# Nanobody changes against a PadR family regulator

The starting design was a 112-residue nanobody (VHH) for which the calculation found no settled position on the target, a PadR family transcriptional regulator from Actinomycetes. The target sequence may represent one domain of that protein.

Target: MDERITQLRKGALELAVLALLHQAPRYGGKVVEDLTAGGLDVSTGTIYPVLTRLKKAELVQTHWEESPAGPPRKFYTLTDAGQEELRALASAWRSLSGTIEELLTPLEASRR

Starting nanobody: EVQLVESGGGLVQAGGSLRLSCVASGIDISNRQMAWYRQPPGNERDWVATINGSNTFYADSVKGRFTVSRDNAKNTLYLQMNSLEPEDTATYYCWDNKKSIWGQGTLVTVSS

Here is the predicted structure of the unmutated complex.
């Protein structure tokens, strides 16, 4: 299996999670809900490892909030380092996607 | 010590407006990720709005009616609430991401 495809997908999910947390703190289930509503095909089994990696890298942090309807919820929030990483990843994503589209244009034309 | 103190709550008729304030001490709120949450009676604390740097974000239920802002000179976060509905009745809390601290809340009651 091509590990590069797996790694590229990983980076895209990290960017997406950081972007959501830039908008608001979220518990993990809400991250899955919001990404799914946005059209990404993700599961808790996919997103929770991403959240764990981001926390180990100190790009996000967590705190517990009381819930009157159930057990305490763990919210994820963006750290200062996470905010800088988000800016860098967003810039890289825009540059990479633009470059790849330009490179693919002659290839698509030659397929005729 | 770091403190957040909310004010500006009160009783208002549906369709009315209120402006909430959150005065910070012990931190400089410039460019920080800060948020407003609300807790309706007997319910969970729900996210309302976030300001992060110069960007603002809103829950769907308040978009177009509420505006979050800050005045760095007064070290104060604001929530302007227009076109209030009975469903907006809640205790409103100011929250600072970096210190993970809440204010004590200010009660908003919207009557029909």

All structures and binding outcomes here were computed predictions, not experimental measurements. Residues are numbered sequentially along each chain, not by an antibody scheme. Every change was made in the binder, on the best design so far, called the baseline.

## Step 1: N52->E

Changing N52->E in CDR2 was disfavored by the calculation. It replaced a neutral amide with a longer, negatively charged side chain. Neither design had a reliable placement, so contacts could not explain the result, and the baseline stayed.

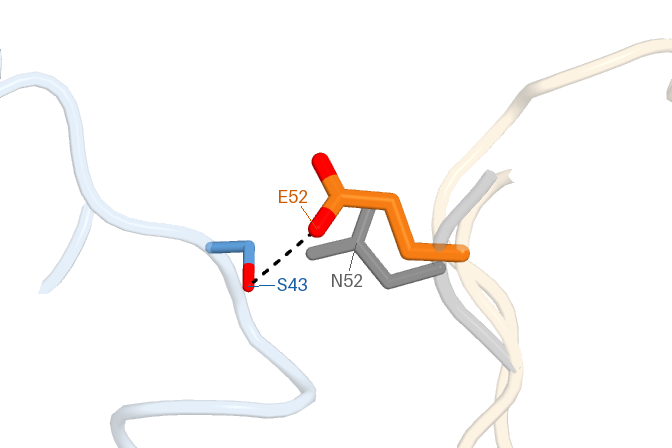
N52->E near target S43, with the old binder overlaid on the new pose; close-ups show the old side chain in gray, the new in orange and target residues in blue. Here and below, any dashes link polar atoms that lie close in one sampled model; some don't hold up in repeat predictions, and the text doesn't count them.

## Step 2: F57->H and N97->T

Together, F57->H in CDR2 and N97->T in CDR3 were predicted to weaken binding. The first made a ring smaller and more polar, and the second exchanged an amide for a branched alcohol. The binder still had no dependable position, and both were dropped.

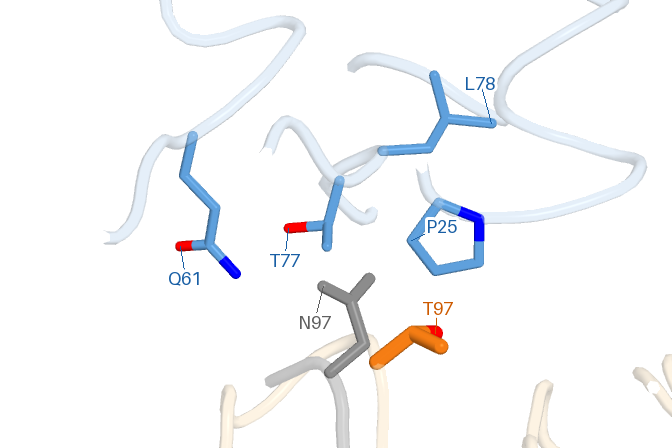
N97->T with target P25, Q61, T77 and L78.

## Step 3: T50->D and F57->R

The calculation disfavored T50->D with F57->R. These put opposite charges into CDR2 and removed an aromatic ring. With the placement still uncertain, no contact accounted for the loss, and the baseline was unchanged.

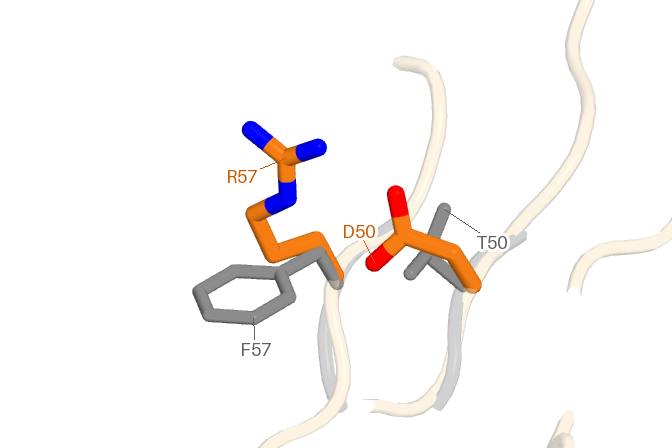
T50->D and F57->R, with the old binder overlaid on the new pose and no target residue near enough to draw.

## Step 4: T50->E and S100->G

Predicted binding weakened with T50->E and S100->G. CDR2 gained a negative charge, while CDR3 lost a hydroxyl and probably became more flexible. There was again no trustworthy interface to interpret, so the starting design remained the baseline.

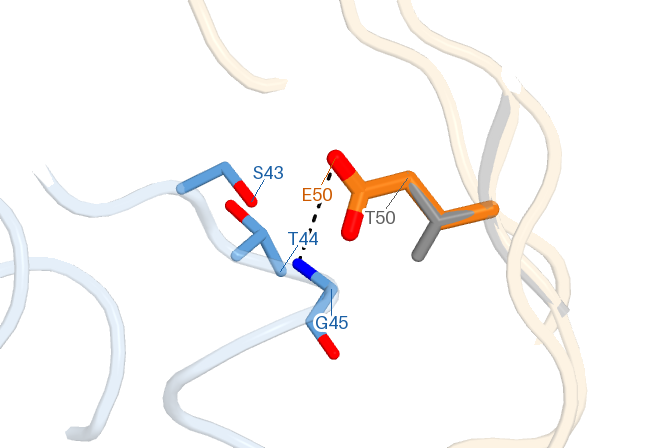
T50->E near target S43, T44 and G45, with the old binder overlaid on the new pose.

## Step 5: Q33->Y and N52->T

Q33->Y in CDR1, combined with N52->T, was predicted to strengthen binding. The previously unplaced binder now settled at the end of a target helix and the loop after it. Y33 hydrogen-bonded to the backbone of target L21 and rested against P25, while T52 only grazed target H22 and Q83.

Tyrosine offers both a flat face for a proline ring and a hydroxyl for exposed backbone, which plausibly suited this spot. This step alone could not divide the credit, and both changes entered the baseline.

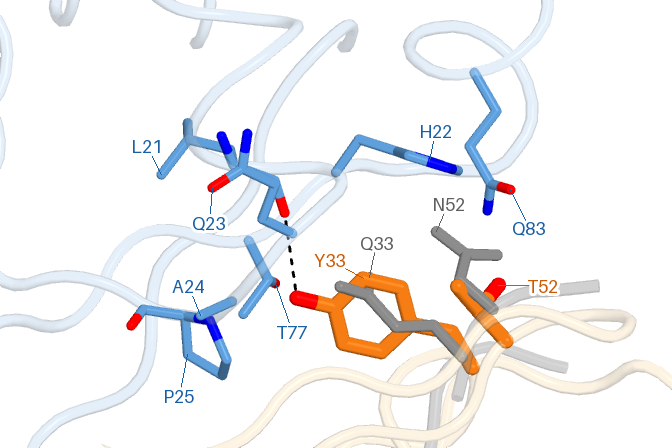
Q33->Y and N52->T with target L21 through P25, T77 and Q83.

## Step 6: Y33->I and T50->D

The pair Y33->I and T50->D was strongly disfavored by the calculation. The binder lost its defined position. Isoleucine could not reproduce Y33's hydrogen bond to the target L21 backbone, and aspartate put a charge where T50 had lightly brushed target Q23, A24 and P25. Either could have been responsible, and neither was kept.

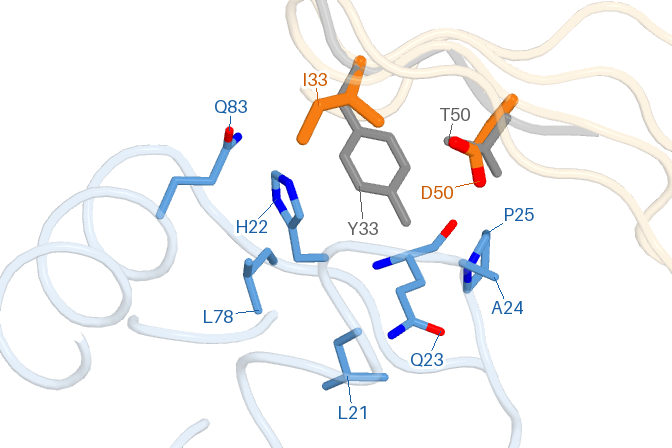
Y33->I and T50->D overlaid on the earlier pose, with target L21 through P25, L78 and Q83.

## Step 7: T50->I

On its own, T50->I was predicted to weaken binding greatly. Although T50 had made only glancing contact with target Q23, A24 and P25, the variant could not be placed reliably. Isoleucine keeps threonine's branching but is larger and lacks the hydroxyl, suggesting that this position needed a small, neutral, polar residue. T50 stayed.

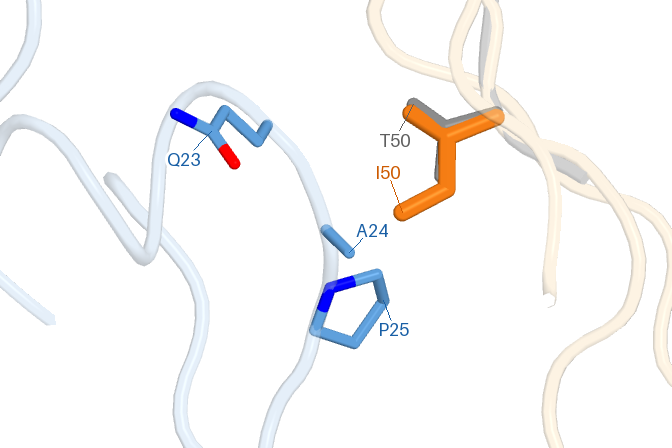
T50->I overlaid on the earlier pose, with target Q23, A24 and P25.

## Step 8: T52->N

The calculation favored T52->N, a return to the starting residue. Where threonine had scarcely reached target H22 and Q83, asparagine hydrogen-bonded to both and to the H22 backbone. Its amide can donate and accept hydrogen bonds, which probably outweighed the loss of binder N97's bond to target T77.

This became the baseline. It differed from the start only by Q33->Y, so the tyrosine was enough to produce the predicted gain over that design.

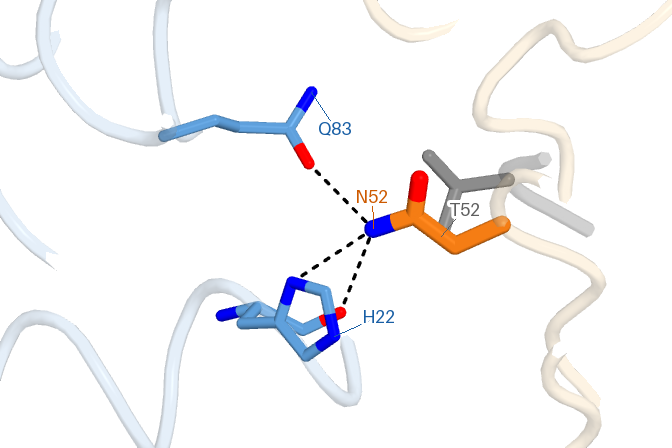
T52->N with target H22 and Q83.

## Step 9: F57->V and W95->R

Predicted binding fell sharply with F57->V and W95->R. F57 had lain against target H22 and Q23, and W95 in CDR3 against target P25, H63, F75 and T77. Trading both rings for a short branch and a flexible cation probably removed too much packing surface. The placement became uncertain, and both changes were discarded.

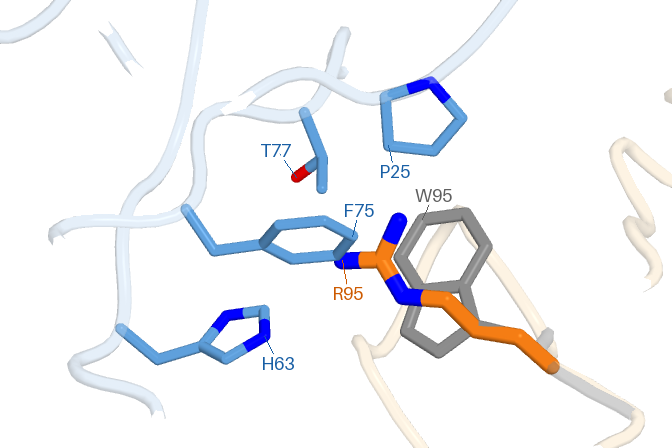
W95->R overlaid on the earlier pose, with target P25, H63, F75 and T77.

## Step 10: F57->L

The single change F57->L was heavily disfavored by the calculation. Leucine preserved hydrophobic character, yet the binder no longer held a clear position. The contact with target H22 and Q23 therefore seemed to depend on a broad, flat ring. F57 was retained.

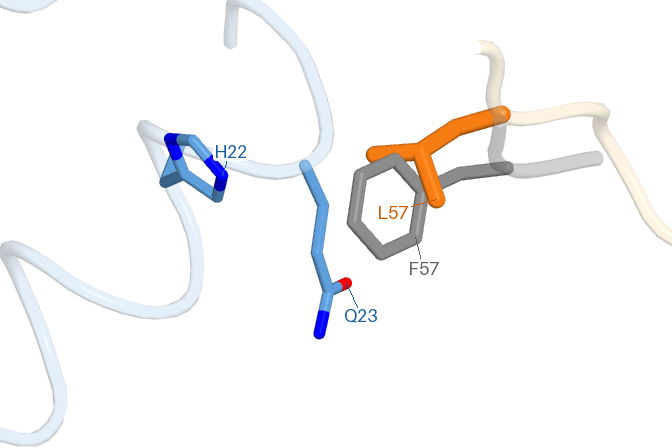
F57->L with target H22 and Q23.

## Step 11: Y33->F and S100->P

Y33->F with S100->P was predicted to weaken binding, though the binder remained in place. Y33 had hydrogen-bonded to the backbone of target L21 and A24 and packed against L21, H22, A24 and P25. F33, lacking the hydroxyl, only packed, now against target L21, H22, L78 and Q83.

P100 leaned on target H63 but gave up serine's hydrogen bond to Q61. Elsewhere, binder N52 gained packing on target H22, and binder K98 lost its salt bridge to target D80. The missing polar contacts probably outweighed the new packing, so the baseline stood.

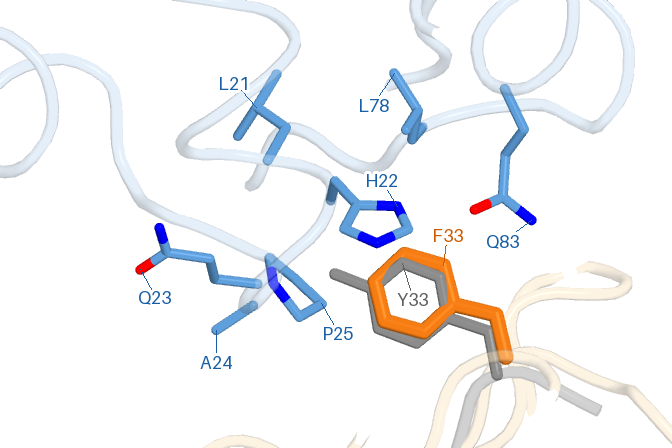
Y33->F with target L21 through P25, L78 and Q83.

## Step 12: Y33->I and N97->D

A large predicted loss of binding followed Y33->I and N97->D. No reliable placement remained. Isoleucine removed the ring and hydroxyl that had engaged the target from L21 to P25. N97 had bonded to target Q61 through its own backbone and also to the backbone of target L78, where aspartate could not replace an amide's donor group. Both changes were rejected, their separate effects unresolved.

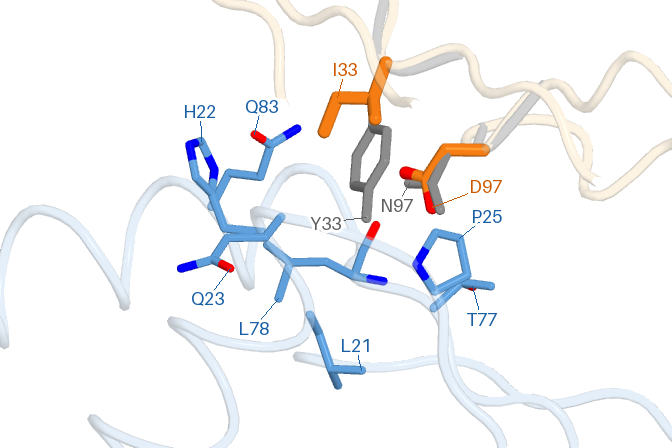
Y33->I and N97->D overlaid on the earlier pose, with target L21, H22, P25, T77 and L78 among the residues drawn.

## Step 13: Y33->Q and N97->H

The calculation strongly disfavored Y33->Q with N97->H. Glutamine could in principle hydrogen-bond to the target backbone, but it lacked tyrosine's ring, and histidine brought extra bulk beside target L78. The binder was left unplaced, as the starting design with Q33 had been. The baseline was kept.

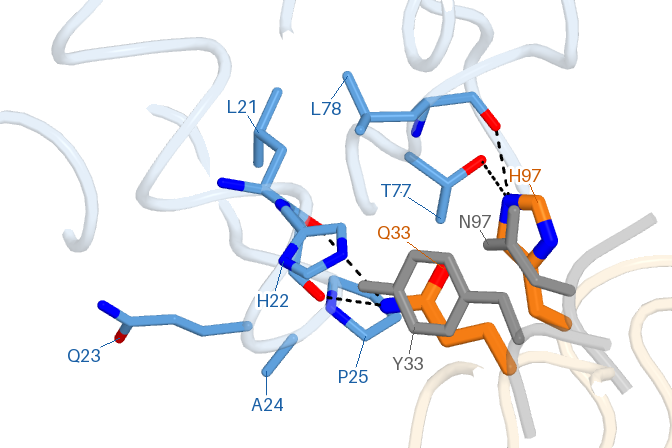
Y33->Q and N97->H with target L21 through P25, T77 and L78.

## Step 14: T50->F and N55->Y

Introducing T50->F and N55->Y into CDR2 was predicted to weaken binding severely. In the baseline, T50 packed against target Q23 and hydrogen-bonded to its backbone, while N55 just skimmed target H22. The variant had no settled position. Crowding and a lost hydroxyl at position 50 would fit the earlier isoleucine result, although Y55 may also have contributed. Neither was carried forward.

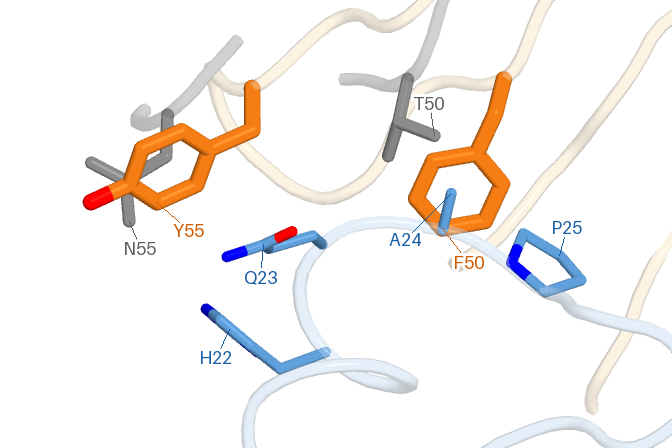
T50->F and N55->Y with target H22, Q23, A24 and P25.

## Step 15: F57->Y and S100->N

F57->Y together with S100->N was predicted to strengthen binding greatly. Y57 kept phenylalanine's packing against target H22 and Q23 and added a hydrogen bond to H22. N100 exchanged serine's bond to target Q61 for a hydrogen bond and packing with H63. Each thus offered a polar partner to a target histidine, a plausible source of their joint gain.

Binder N52 also gained packing on target H22, and binder N97 regained its bond to target T77 while losing its backbone bond to Q61. Binder Y33 and Y37 lost packing on target A24 and F75, respectively. Both changes joined the baseline.

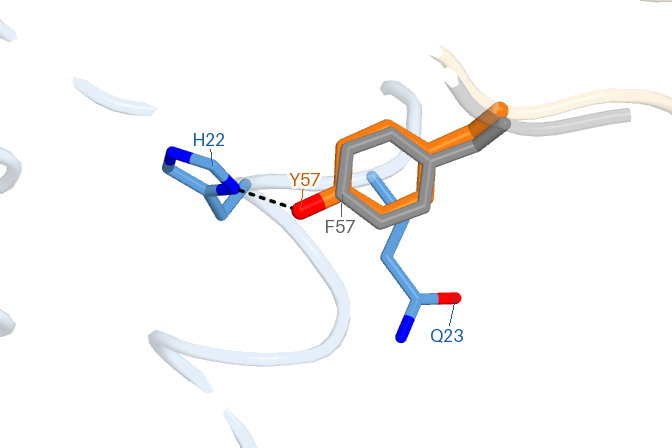
F57->Y with target H22 and Q23.

## Step 16: Y33->L and Y57->F

Y33->L paired with Y57->F was sharply disfavored by the calculation. The variant lacked the hydroxyls that had apparently bonded to the target L21 and A24 backbone and to H22, and its placement was uncertain. Since F57 had supported a defined position earlier, losing the ring at 33 was the likelier cause, though this was not isolated. Both tyrosines stayed.

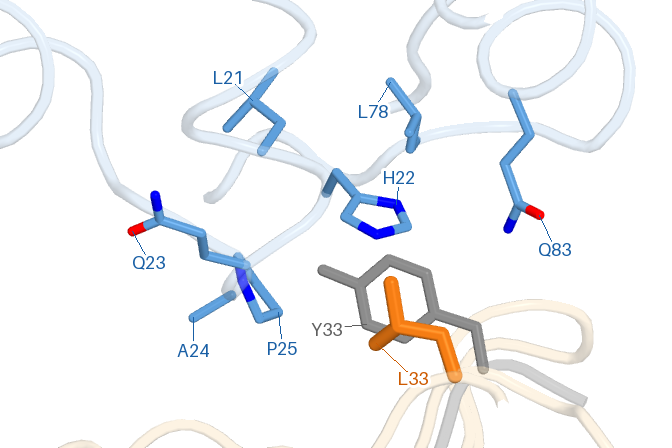
Y33->L with target L21 through P25, L78 and Q83.

## Step 17: Y33->E and N100->R

Binding was predicted to be far weaker with Y33->E and N100->R. The binder again lost its defined position. Glutamate lacked a ring to pack against target H22 and P25 and could not donate hydrogen bonds to backbone carbonyls. Arginine may have been too long to copy N100's contact with target H63. Neither change was adopted.

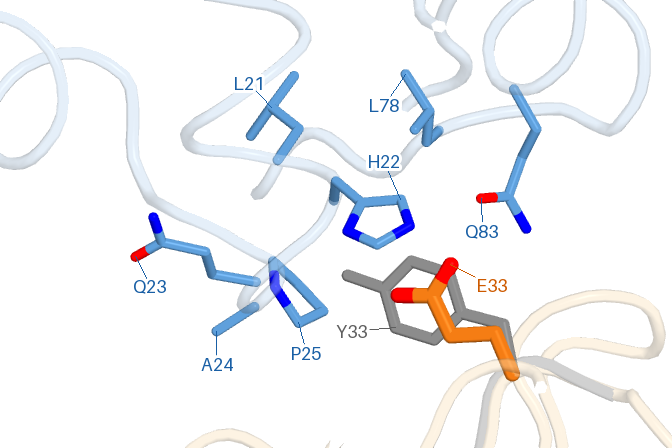
Y33->E overlaid on the earlier pose, with target L21 through P25, L78 and Q83.

## The resulting design

The best design came from step 15 and differed from the start by Q33->Y, F57->Y and S100->N. It had a confidently modelled interface and was predicted to bind far more strongly than the starting nanobody.

Final nanobody: EVQLVESGGGLVQAGGSLRLSCVASGIDISNRYMAWYRQPPGNERDWVATINGSNTYYADSVKGRFTVSRDNAKNTLYLQMNSLEPEDTATYYCWDNKKNIWGQGTLVTVSS

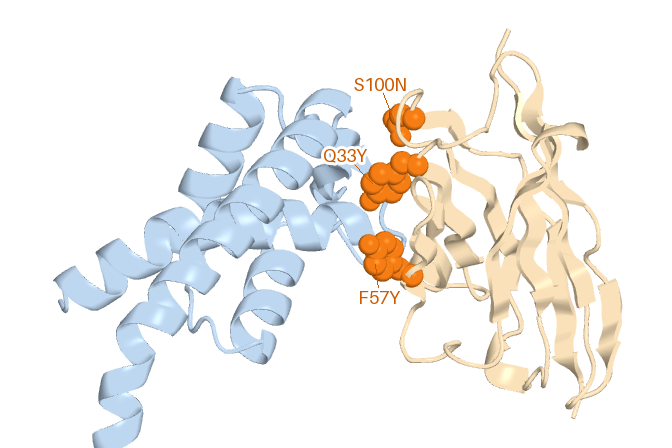
The whole final complex, with the target in pale blue, the binder in pale orange and side chains that differ from the start as orange spheres.

## What this target wants from a binder

The predictions favored neutral side chains that both pack and hydrogen-bond around the target's helix end and loop, L21 through P25. Binder position 33 did best with tyrosine, bonding to the L21 and A24 backbone and packing against H22 and P25. Position 57 suited an aromatic ring against target H22 and Q23, with tyrosine in the best design. Position 50 favored a small threonine at the target Q23 backbone, and position 52 an asparagine linking target H22 and Q83.

In CDR3, the favored design placed W95 on target P25, N97 at T77 and L78, K98 in a salt bridge with D80, and N100 at H63. Binder N55 packed on target H22 and framework W47 on A24, while framework E44 contacted target S67 and P68 and formed a salt bridge with R73. None of these residues was tested alone.

The predictions argued against non-aromatic residues at 33, leucine at 57, and larger hydrophobic residues at 50. Every variant that added a charge was also disfavored, although most carried another change. Overall, the calculation favored keeping the rings and giving the target's exposed backbone and histidines hydrogen-bond partners.